User: What is the target, and where does the binder sit?

Advisor: The target is a ClpX-type ZB domain-containing protein, or one domain of it. The binder, a nanobody, sits on a largely helical, hydrophobic surface with adjoining loops.

User: The target sequence is MASKRYSGICSGCGKKSDKLTPYLGMLLCEECLKEVEELGIKLAKAIGKVFGVEEERAVEIYRESVKEVTKLYEKYIVDEKKDVG

The starting nanobody is QVQLQESGGGLVQAGGSLRLSCAASEHSPSTFLAGWFRQAPGKEREFVAAISGSGRSTYYADSVKGRFTISRDNAKRTQYLQMSSLKPEDTAVYYCAAVGIGVEGGPLVFHPYWGQGTQVTVSS

Predicted complex (target, then binder):
Amino acid sequence: MASKRYSGICSGCGKKSDKLTPYLGMLLCEECLKEVEELGIKLAKAIGKVFGVEEERAVEIYRESVKEVTKLYEKYIVDEKKDVG
Amino acid sequence: QVQLQESGGGLVQAGGSLRLSCAASEHSPSTFLAGWFRQAPGKEREFVAAISGSGRSTYYADSVKGRFTISRDNAKRTQYLQMSSLKPEDTAVYYCAAVGIGVEGGPLVFHPYWGQGTQVTVSS
């Protein structure tokens, strides 16, 4: 749950913040993070149903996938920030 | 853009076996779920089997349990459906599908991908 915080523009609302959390390929403020995660969970459950996967399992798979993807995108964020000063 | 390509379909006698493959054209950042669906003439497409992106969890329609096995080779970006003890009612066009997770150009979290389909015909 805990992750690095970044400064910049929230990908959700467009407002400036110094407490942005990486989520998938986005940087989100706390409010947008909550909204996007809630939507993602609802969609994961619906997709799970199509693929014969019960809701609890679909959410577990969703959260693991989010961690993996966010980690990949976070590498690019870190690499770009090293040279900015 | 990710594209899925099925192979391995064909004509087989009842009781026989067939292995379907589905290869992805390029890397996907992460797969949420992958699976196989089928559509027989005059019927709606139905779920056959699914596998989690990690490959650790598998799911099957009741009609194929014990006869079909889904698997995944993430290094080759390929998923497989091993079909055994085939019956005439398994005759259908089989589609592979995958749902990737990632953000590109908007708030959309999921990206569905479908193959073109491969015909499986089981004769008595």

How should I read the results?

Advisor: All structures and binding changes here are computed by a model, not measured. Each design is compared with the parent, the best so far. Substitutions are always in the nanobody, and numbering runs sequentially along each chain, not by an antibody scheme.

User: What does p.Phe32Met/p.Ala97Met do?

Advisor: Phe32 in CDR1 packs against target Ala44, Ile47, Ile61 and Tyr62, while Ala97 in CDR3 grazes target Phe51. The pair gives a large predicted loss. No reliable binding pose emerges, so contacts cannot explain it.

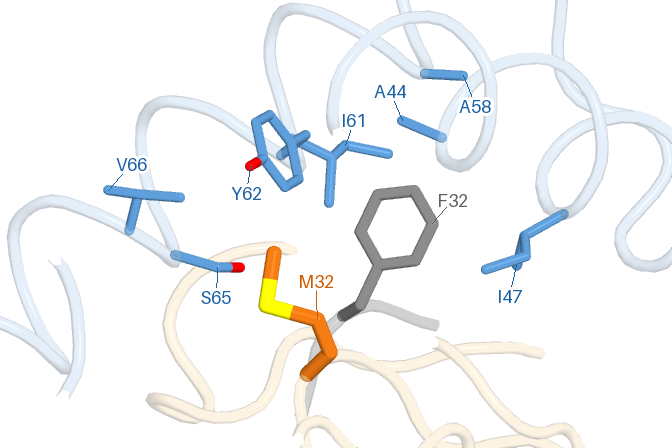
The p.Phe32Met site with target Ala44, Ile47, Ile61 and Tyr62, showing the old side chain gray, the new one orange and target residues blue. These views use one predicted model apiece and draw its polar contacts as dashes; only those that persist from model to model count as bonds in the text.

User: And p.Phe32Met/p.Ala34Ser?

Advisor: Beside Phe32's contacts, Ala34 brushes target Phe51. This is computed to be unfavorable. Ser34 still brushes Phe51, and Met32 touches target Ala44, Tyr62 and Ser65 but drops both isoleucines. Binder Leu33 also leaves target Val53. A flexible chain may fill this hydrophobic patch less well than a ring.

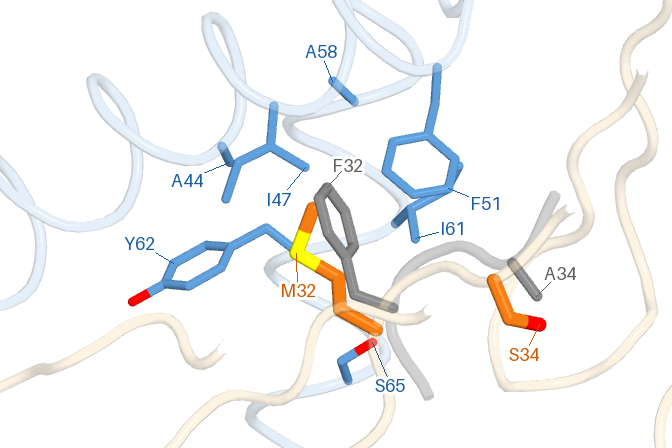
The p.Phe32Met/p.Ala34Ser sites near target Ala44, Phe51 and Tyr62.

User: What about p.Pro29Ala/p.Val103Ala?

Advisor: Pro29 skims target Val69, Leu72 and Tyr73; Val103 in CDR3 rests on target Leu24 and Met26. Predicted binding is essentially unchanged, and the parent stays. Ala29 has no stable contact, while Ala103 shifts to target Gly25 and Tyr73, suggesting an adaptable edge.

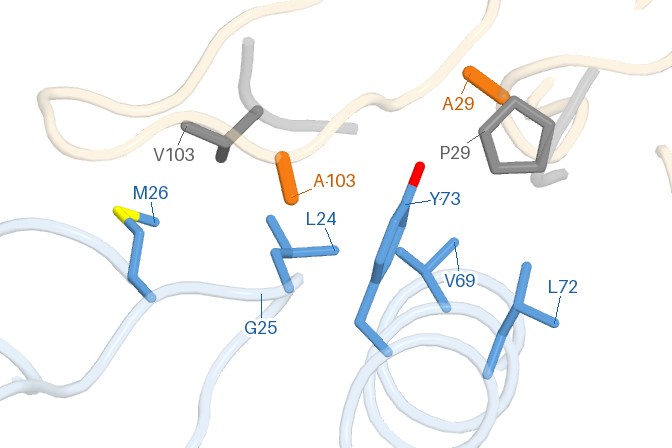
The p.Pro29Ala/p.Val103Ala sites near target Leu24, Gly25, Met26 and Tyr73.

User: How does p.Thr31Asn/p.Pro112Ile fare?

Advisor: Thr31 only grazes target Ser65, and Pro112 has no consistent contact. The result is a predicted gain, and this becomes the parent. Asn31 makes a backbone hydrogen bond to Ser65 and takes over packing on target Val69 from binder Ser30. Ile112 brushes target Ile47. CDR1 may be better seated, though either substitution could contribute.

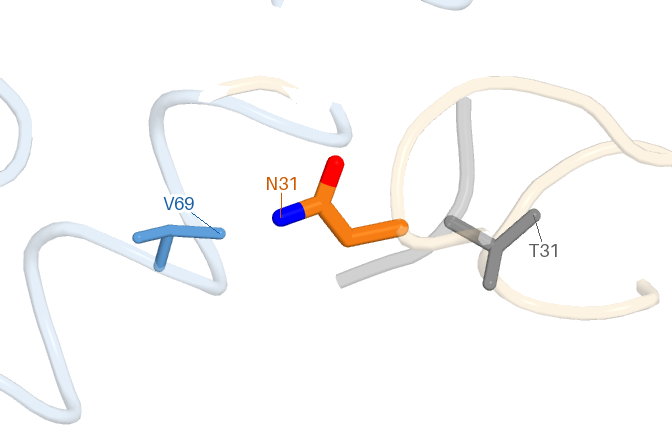
The p.Thr31Asn site beside target Val69.

User: Take p.Tyr59Leu/p.Ile101Leu.

Advisor: Tyr59 in CDR2 covers target Val53, Arg57 and Ile61; Ile101 meets target Leu24 and Tyr62. The pair is computed to be strongly unfavorable. The model finds no dependable pose, so neither leucine can be singled out.

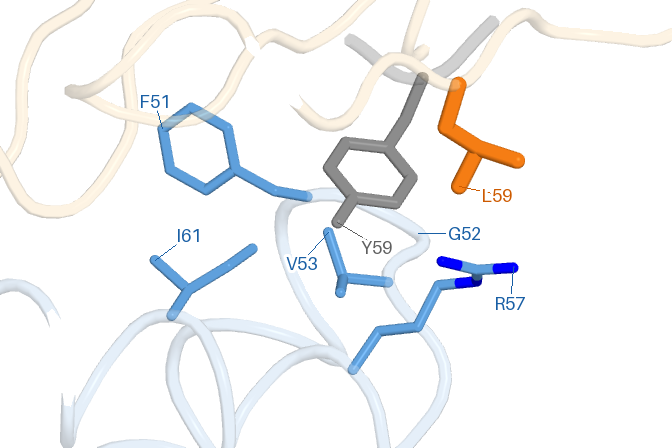
The p.Tyr59Leu site near target Val53, Arg57 and Ile61.

User: And p.Ser54Gln/p.Val103Phe?

Advisor: Ser54 hydrogen-bonds to target Glu64, and Val103 contacts target Met26. This is computed to be favorable and becomes the parent. Gln54 trades the hydrogen bond for packing along target Glu64 and Glu68, Phe103 covers target Gly25 and Met26, and binder Arg56 now packs against Glu64. The larger side chains probably bury more surface.

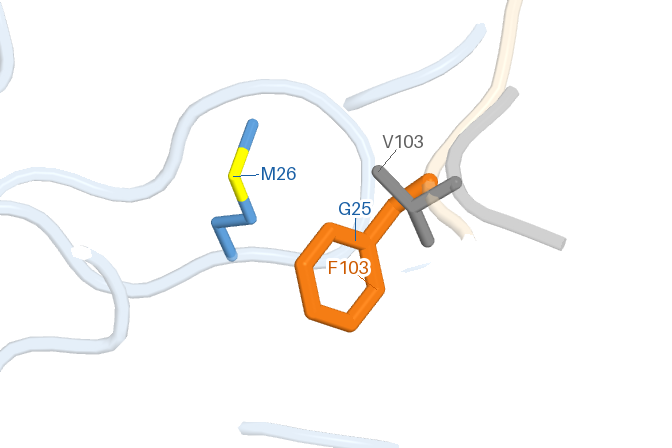
The p.Val103Phe site with target Gly25 and Met26.

User: What follows from p.Asn31Thr/p.Phe103Val?

Advisor: Asn31 engages target Ser65 and Val69, and Phe103 lies on target Gly25 and Met26. Reverting both brings a predicted loss. Thr31 merely skims Ser65, Val103 moves to target Leu24 and Gly25, and binder Arg56 and Tyr59 each lose some packing. At least one reverted residue evidently helps the parent.

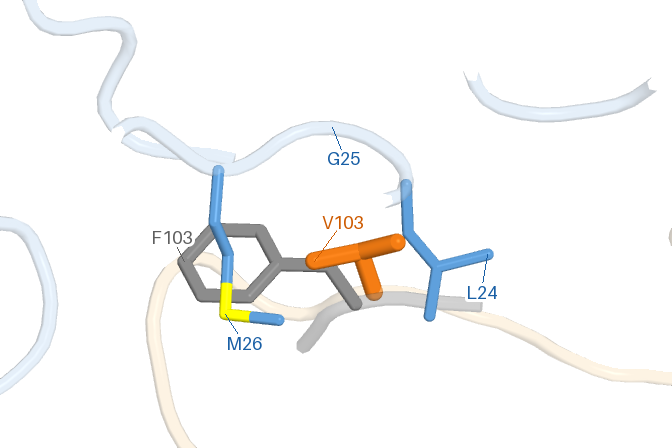
The p.Phe103Val site with target Leu24, Gly25 and Met26.

User: Consider p.Phe32Met/p.Leu33Trp.

Advisor: Phe32 occupies its hydrophobic patch, and Leu33 contacts target Phe51 and Val53. The predicted loss is large, with no trustworthy pose. Tryptophan might crowd Phe51, but Met32 is also suspect.

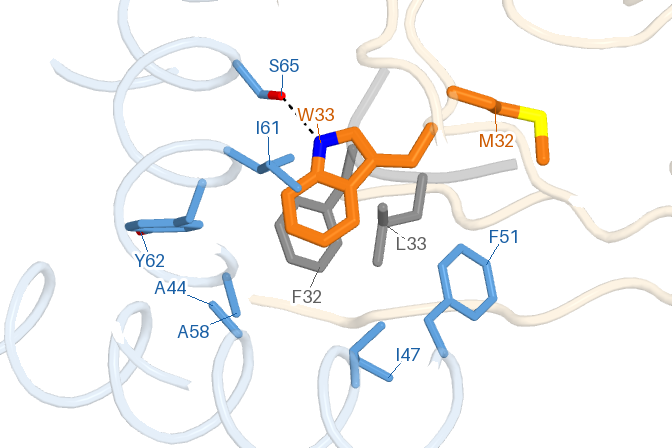
The p.Phe32Met/p.Leu33Trp sites near target Ile47, Phe51 and Ile61.

User: And p.Phe32Met/p.Ala34Lys?

Advisor: Phe32 has the same partners, and Ala34 lightly touches target Phe51. This is computed to be highly unfavorable, and the pose is uncertain. Burying lysine's charge could add to the cost of removing the ring.

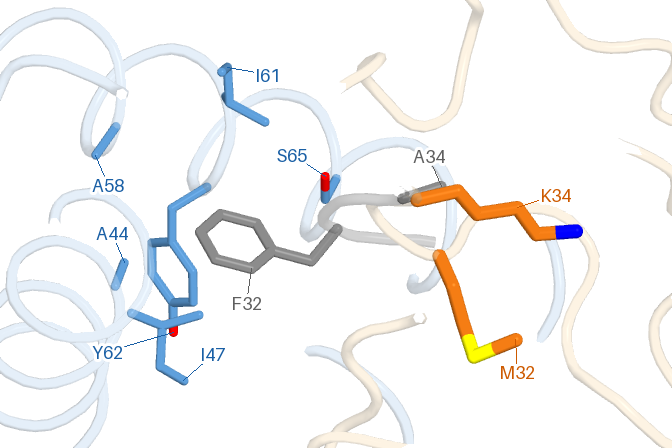
The p.Phe32Met/p.Ala34Lys variant laid onto the parent's pose, near target Ala44, Ile47 and Tyr62.

User: What about p.Tyr59Phe/p.Gly102Tyr?

Advisor: Tyr59 lies across target Val53, Arg57 and Ile61; Gly102 grazes target Leu24. The pair is computed to be about neutral, so the parent stays. Phe59 keeps all three contacts, suggesting the hydroxyl is dispensable, while Tyr102 finds no lasting partner. Binder Leu33 gains target Ile61, and binder Ser57 hydrogen-bonds to target Arg57.

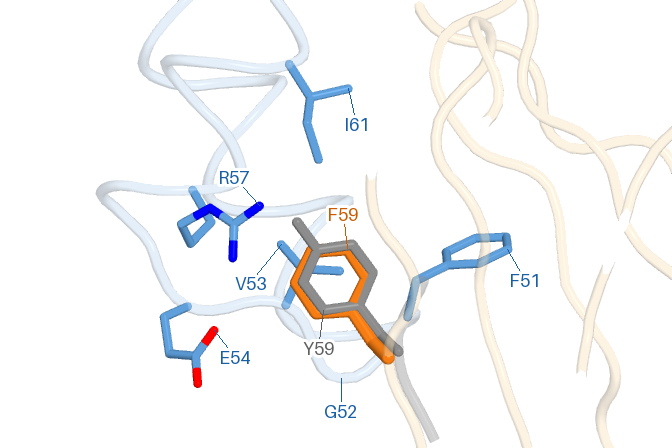
The p.Tyr59Phe site with target Val53, Arg57 and Ile61.

User: How about p.Tyr59Val/p.Phe110Pro?

Advisor: Tyr59 has those same contacts, and Phe110 in CDR3 sits against target Leu43, Ala44, Ile47 and Tyr62. A large predicted loss follows. Val59 only brushes target Phe51, Gly52 and Val53, and binder Arg56 loses its packing on target Glu64. Pro110 keeps the old partners but probably fills less space. Added packing by binder Leu108 and Ile112 does not compensate.

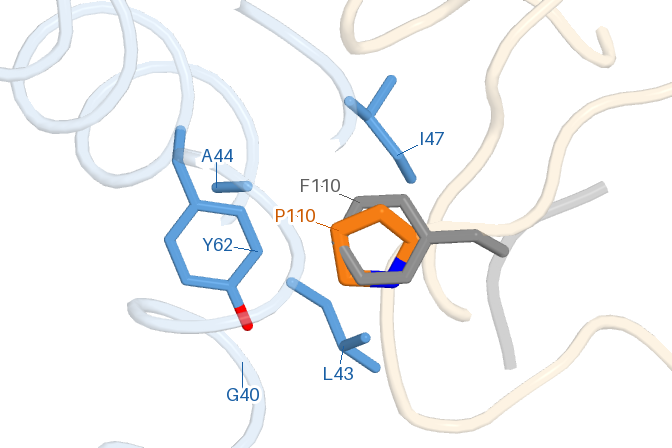
The p.Phe110Pro site with target Leu43, Ala44, Ile47 and Tyr62.

User: And p.Ala50Trp/p.Arg56Tyr?

Advisor: In CDR2, Ala50 packs against target Phe51, and Arg56 forms a salt bridge with target Glu64. The design is computed to be very unfavorable and has no credible pose. Tryptophan may not fit, and tyrosine cannot supply the charge pairing.

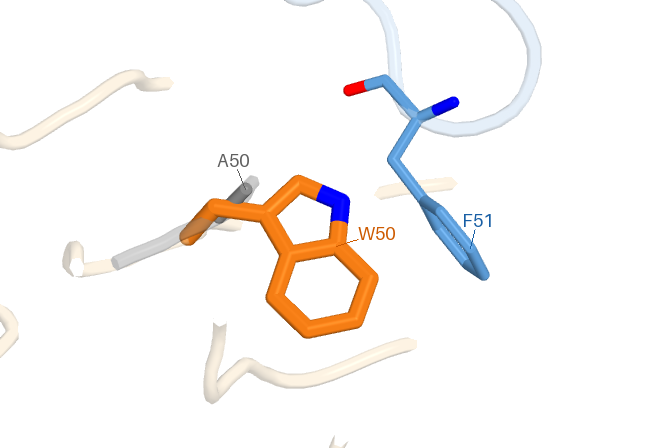
The p.Ala50Trp site beside target Phe51.

User: What does p.Ser52Asn/p.Tyr59Asn do?

Advisor: Both original residues touch target Ile61, with Tyr59 also covering target Val53 and Arg57. This is a predicted loss. Asn52 keeps Ile61 and hydrogen-bonds to target Glu64, while Asn59 bonds to the backbone of target Gly52. Binder Ser57 bonds to target Arg57, but binder Arg56 stops packing on Glu64. New hydrogen bonds apparently cannot replace the lost packing.

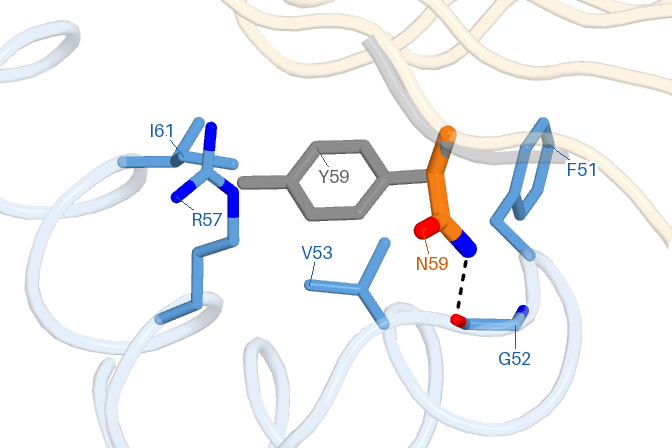
The p.Tyr59Asn site near target Gly52, Val53, Arg57 and Ile61.

User: Take p.Ala97Gly/p.Leu108Ala.

Advisor: Ala97 now packs on target Phe51, and Leu108 on target Leu39 and Gly40. The predicted loss is severe, and no convincing pose remains. Both substitutions remove hydrophobic surface, and glycine may also loosen the base of CDR3.

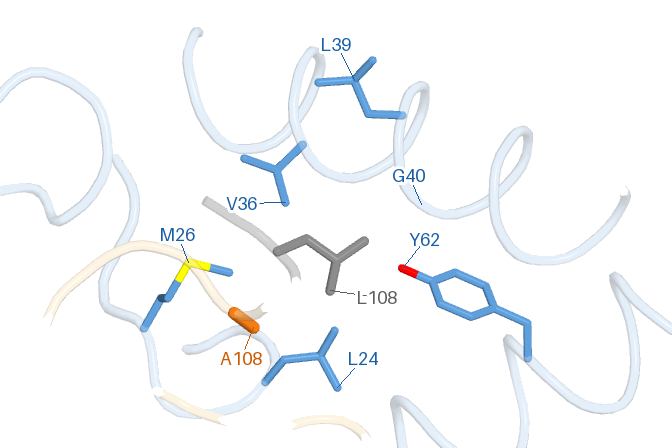
The p.Leu108Ala site near target Val36, Leu39 and Gly40.

User: What about p.Phe103Met/p.Phe110Val?

Advisor: Phe103 covers target Gly25 and Met26; Phe110 meets target Leu43, Ala44, Ile47 and Tyr62. Replacing both is computed to be strongly unfavorable. Met103 moves to target Val69, Val110 retains only Leu43 and Ile47, and binder Arg56 loses packing on target Glu64. Valine seems too short to span the patch, though both changes may matter.

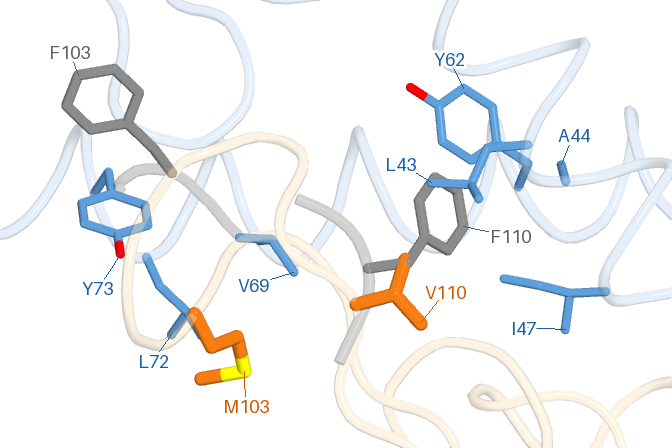
The p.Phe103Met/p.Phe110Val sites near target Leu43, Ile47, Tyr62 and Val69.

User: And p.Asn31Val/p.Phe32Trp?

Advisor: Asn31 holds target Ser65 and Val69, next to Phe32 on its patch. The outcome is a large predicted loss. Val31 disengages, while Trp32 keeps all of phenylalanine's partners. CDR2 gains hydrogen bonds to target Glu68 and Arg57 but loses packing on target Glu64. The missing Asn31 contacts may be responsible, or the bigger ring may shift the binder.

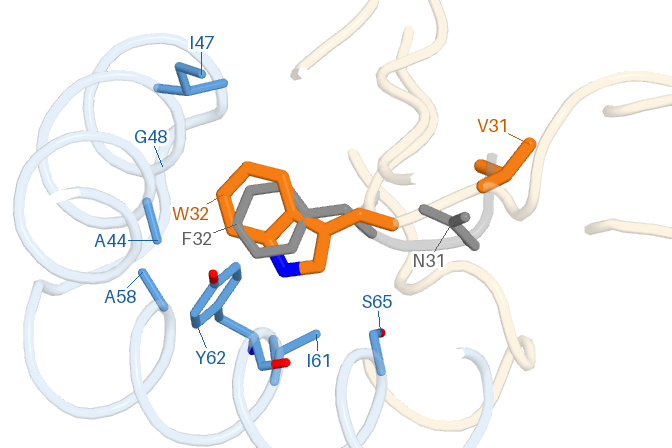
The p.Asn31Val/p.Phe32Trp sites near target Ile47, Ile61, Tyr62 and Ser65.

User: Consider p.Leu33Lys/p.Ser52Pro.

Advisor: Leu33 rests on target Phe51 and Val53, and Ser52 on target Ile61. This is computed to be highly unfavorable, without a reliable pose. Lysine would put charge against a hydrophobic surface, and proline could distort CDR2.

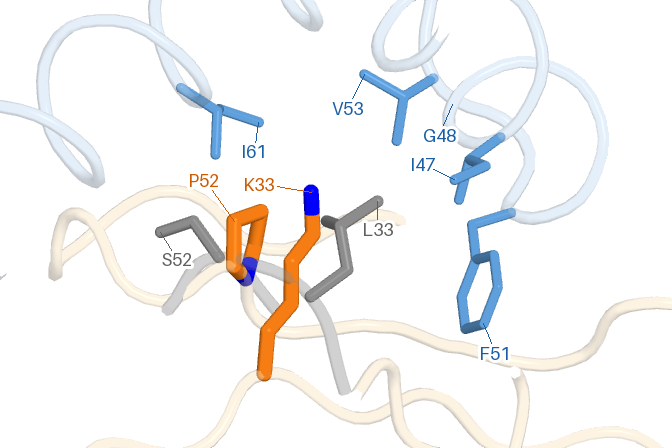
The p.Leu33Lys/p.Ser52Pro variant laid onto the parent's pose, near target Phe51, Val53 and Ile61.

User: How does p.Asn31Thr/p.Gln54Ser fare?

Advisor: Asn31 contacts target Ser65 and Val69, and Gln54 lies along target Glu64 and Glu68. These reversions give a large predicted loss. Thr31 just grazes Ser65, and Ser54 just grazes Glu64. Both grips on this helix loosen, which likely explains it.

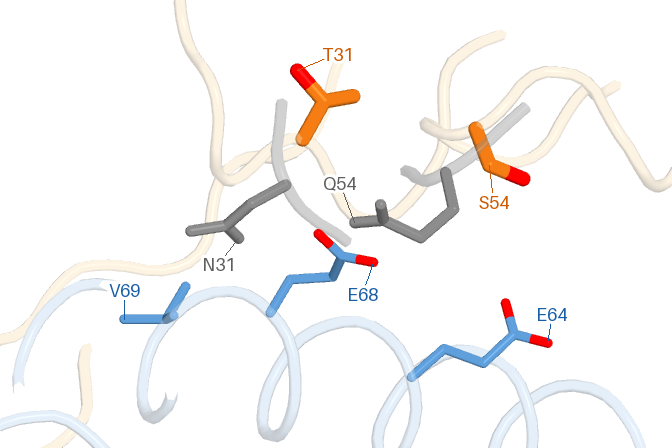
The p.Asn31Thr/p.Gln54Ser sites near target Glu64, Glu68 and Val69.

User: And p.Gly102Asp/p.Pro107Leu?

Advisor: Gly102 brushes target Leu24, and Pro107 has no persistent contact. The pair is computed to be favorable and becomes the parent. Asp102 packs against target Tyr73 and hydrogen-bonds to it, while Leu107 skims target Met26. The hydrogen bond is a plausible cause, though neither substitution is tested alone.

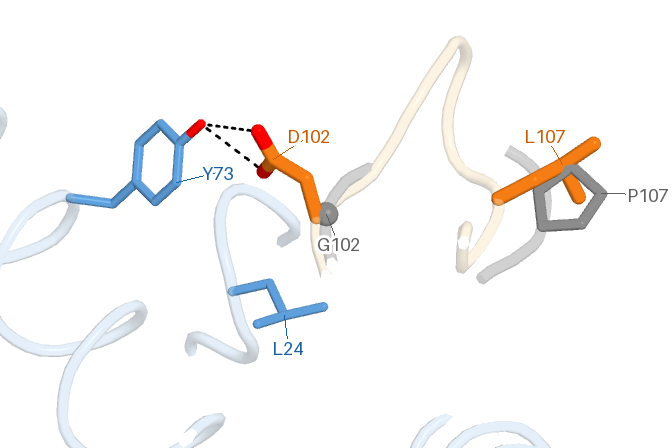
The p.Gly102Asp/p.Pro107Leu sites near target Leu24 and Tyr73.

User: Which design is best overall?

Advisor: That one, which carries p.Thr31Asn/p.Ser54Gln/p.Gly102Asp/p.Val103Phe/p.Pro107Leu/p.Pro112Ile. It shows a large predicted gain over the start, with a confidently modelled interface.

Its sequence is QVQLQESGGGLVQAGGSLRLSCAASEHSPSNFLAGWFRQAPGKEREFVAAISGQGRSTYYADSVKGRFTISRDNAKRTQYLQMSSLKPEDTAVYYCAAVGIDFEGGLLVFHIYWGQGTQVTVSS

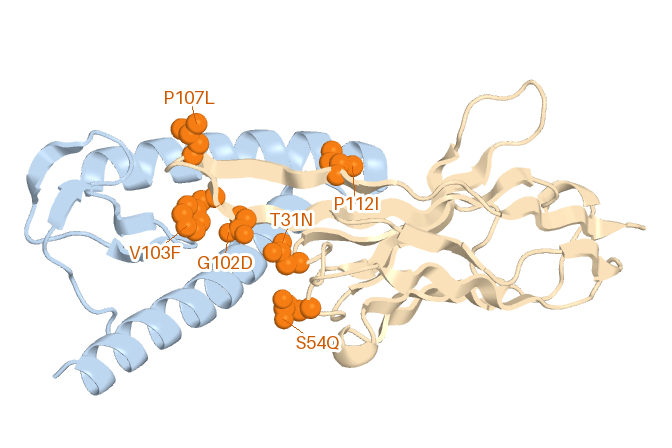
The whole final complex, with the target pale blue, the binder pale orange and side chains that differ from the start as orange spheres.

User: What does this target want from a binder?

Advisor: The predictions favor a preserved hydrophobic center. Binder Phe32 and Phe110 share target Ala44, Ile47 and Tyr62, and an aromatic ring at binder position 59 covers target Val53, Arg57 and Ile61. Target Phe51 is surrounded by binder Leu33, Val99, framework Phe37 and Phe47, and the small Ala50 and Ala97. Binder Ile101 and Leu108 extend the nonpolar packing.

At the rim, they favor polar residues with specific partners: binder Asn31 at target Ser65 and Val69, Gln54 and Arg56 at target Glu64, and Asp102 at target Tyr73, with binder Phe103 over target Gly25 and Met26.

They disfavor giving up the rings at binder positions 32, 59 and 110, crowding or placing charge beside target Phe51, and trading broad packing for scattered hydrogen bonds. Because the substitutions come in pairs, each single-position preference remains an inference.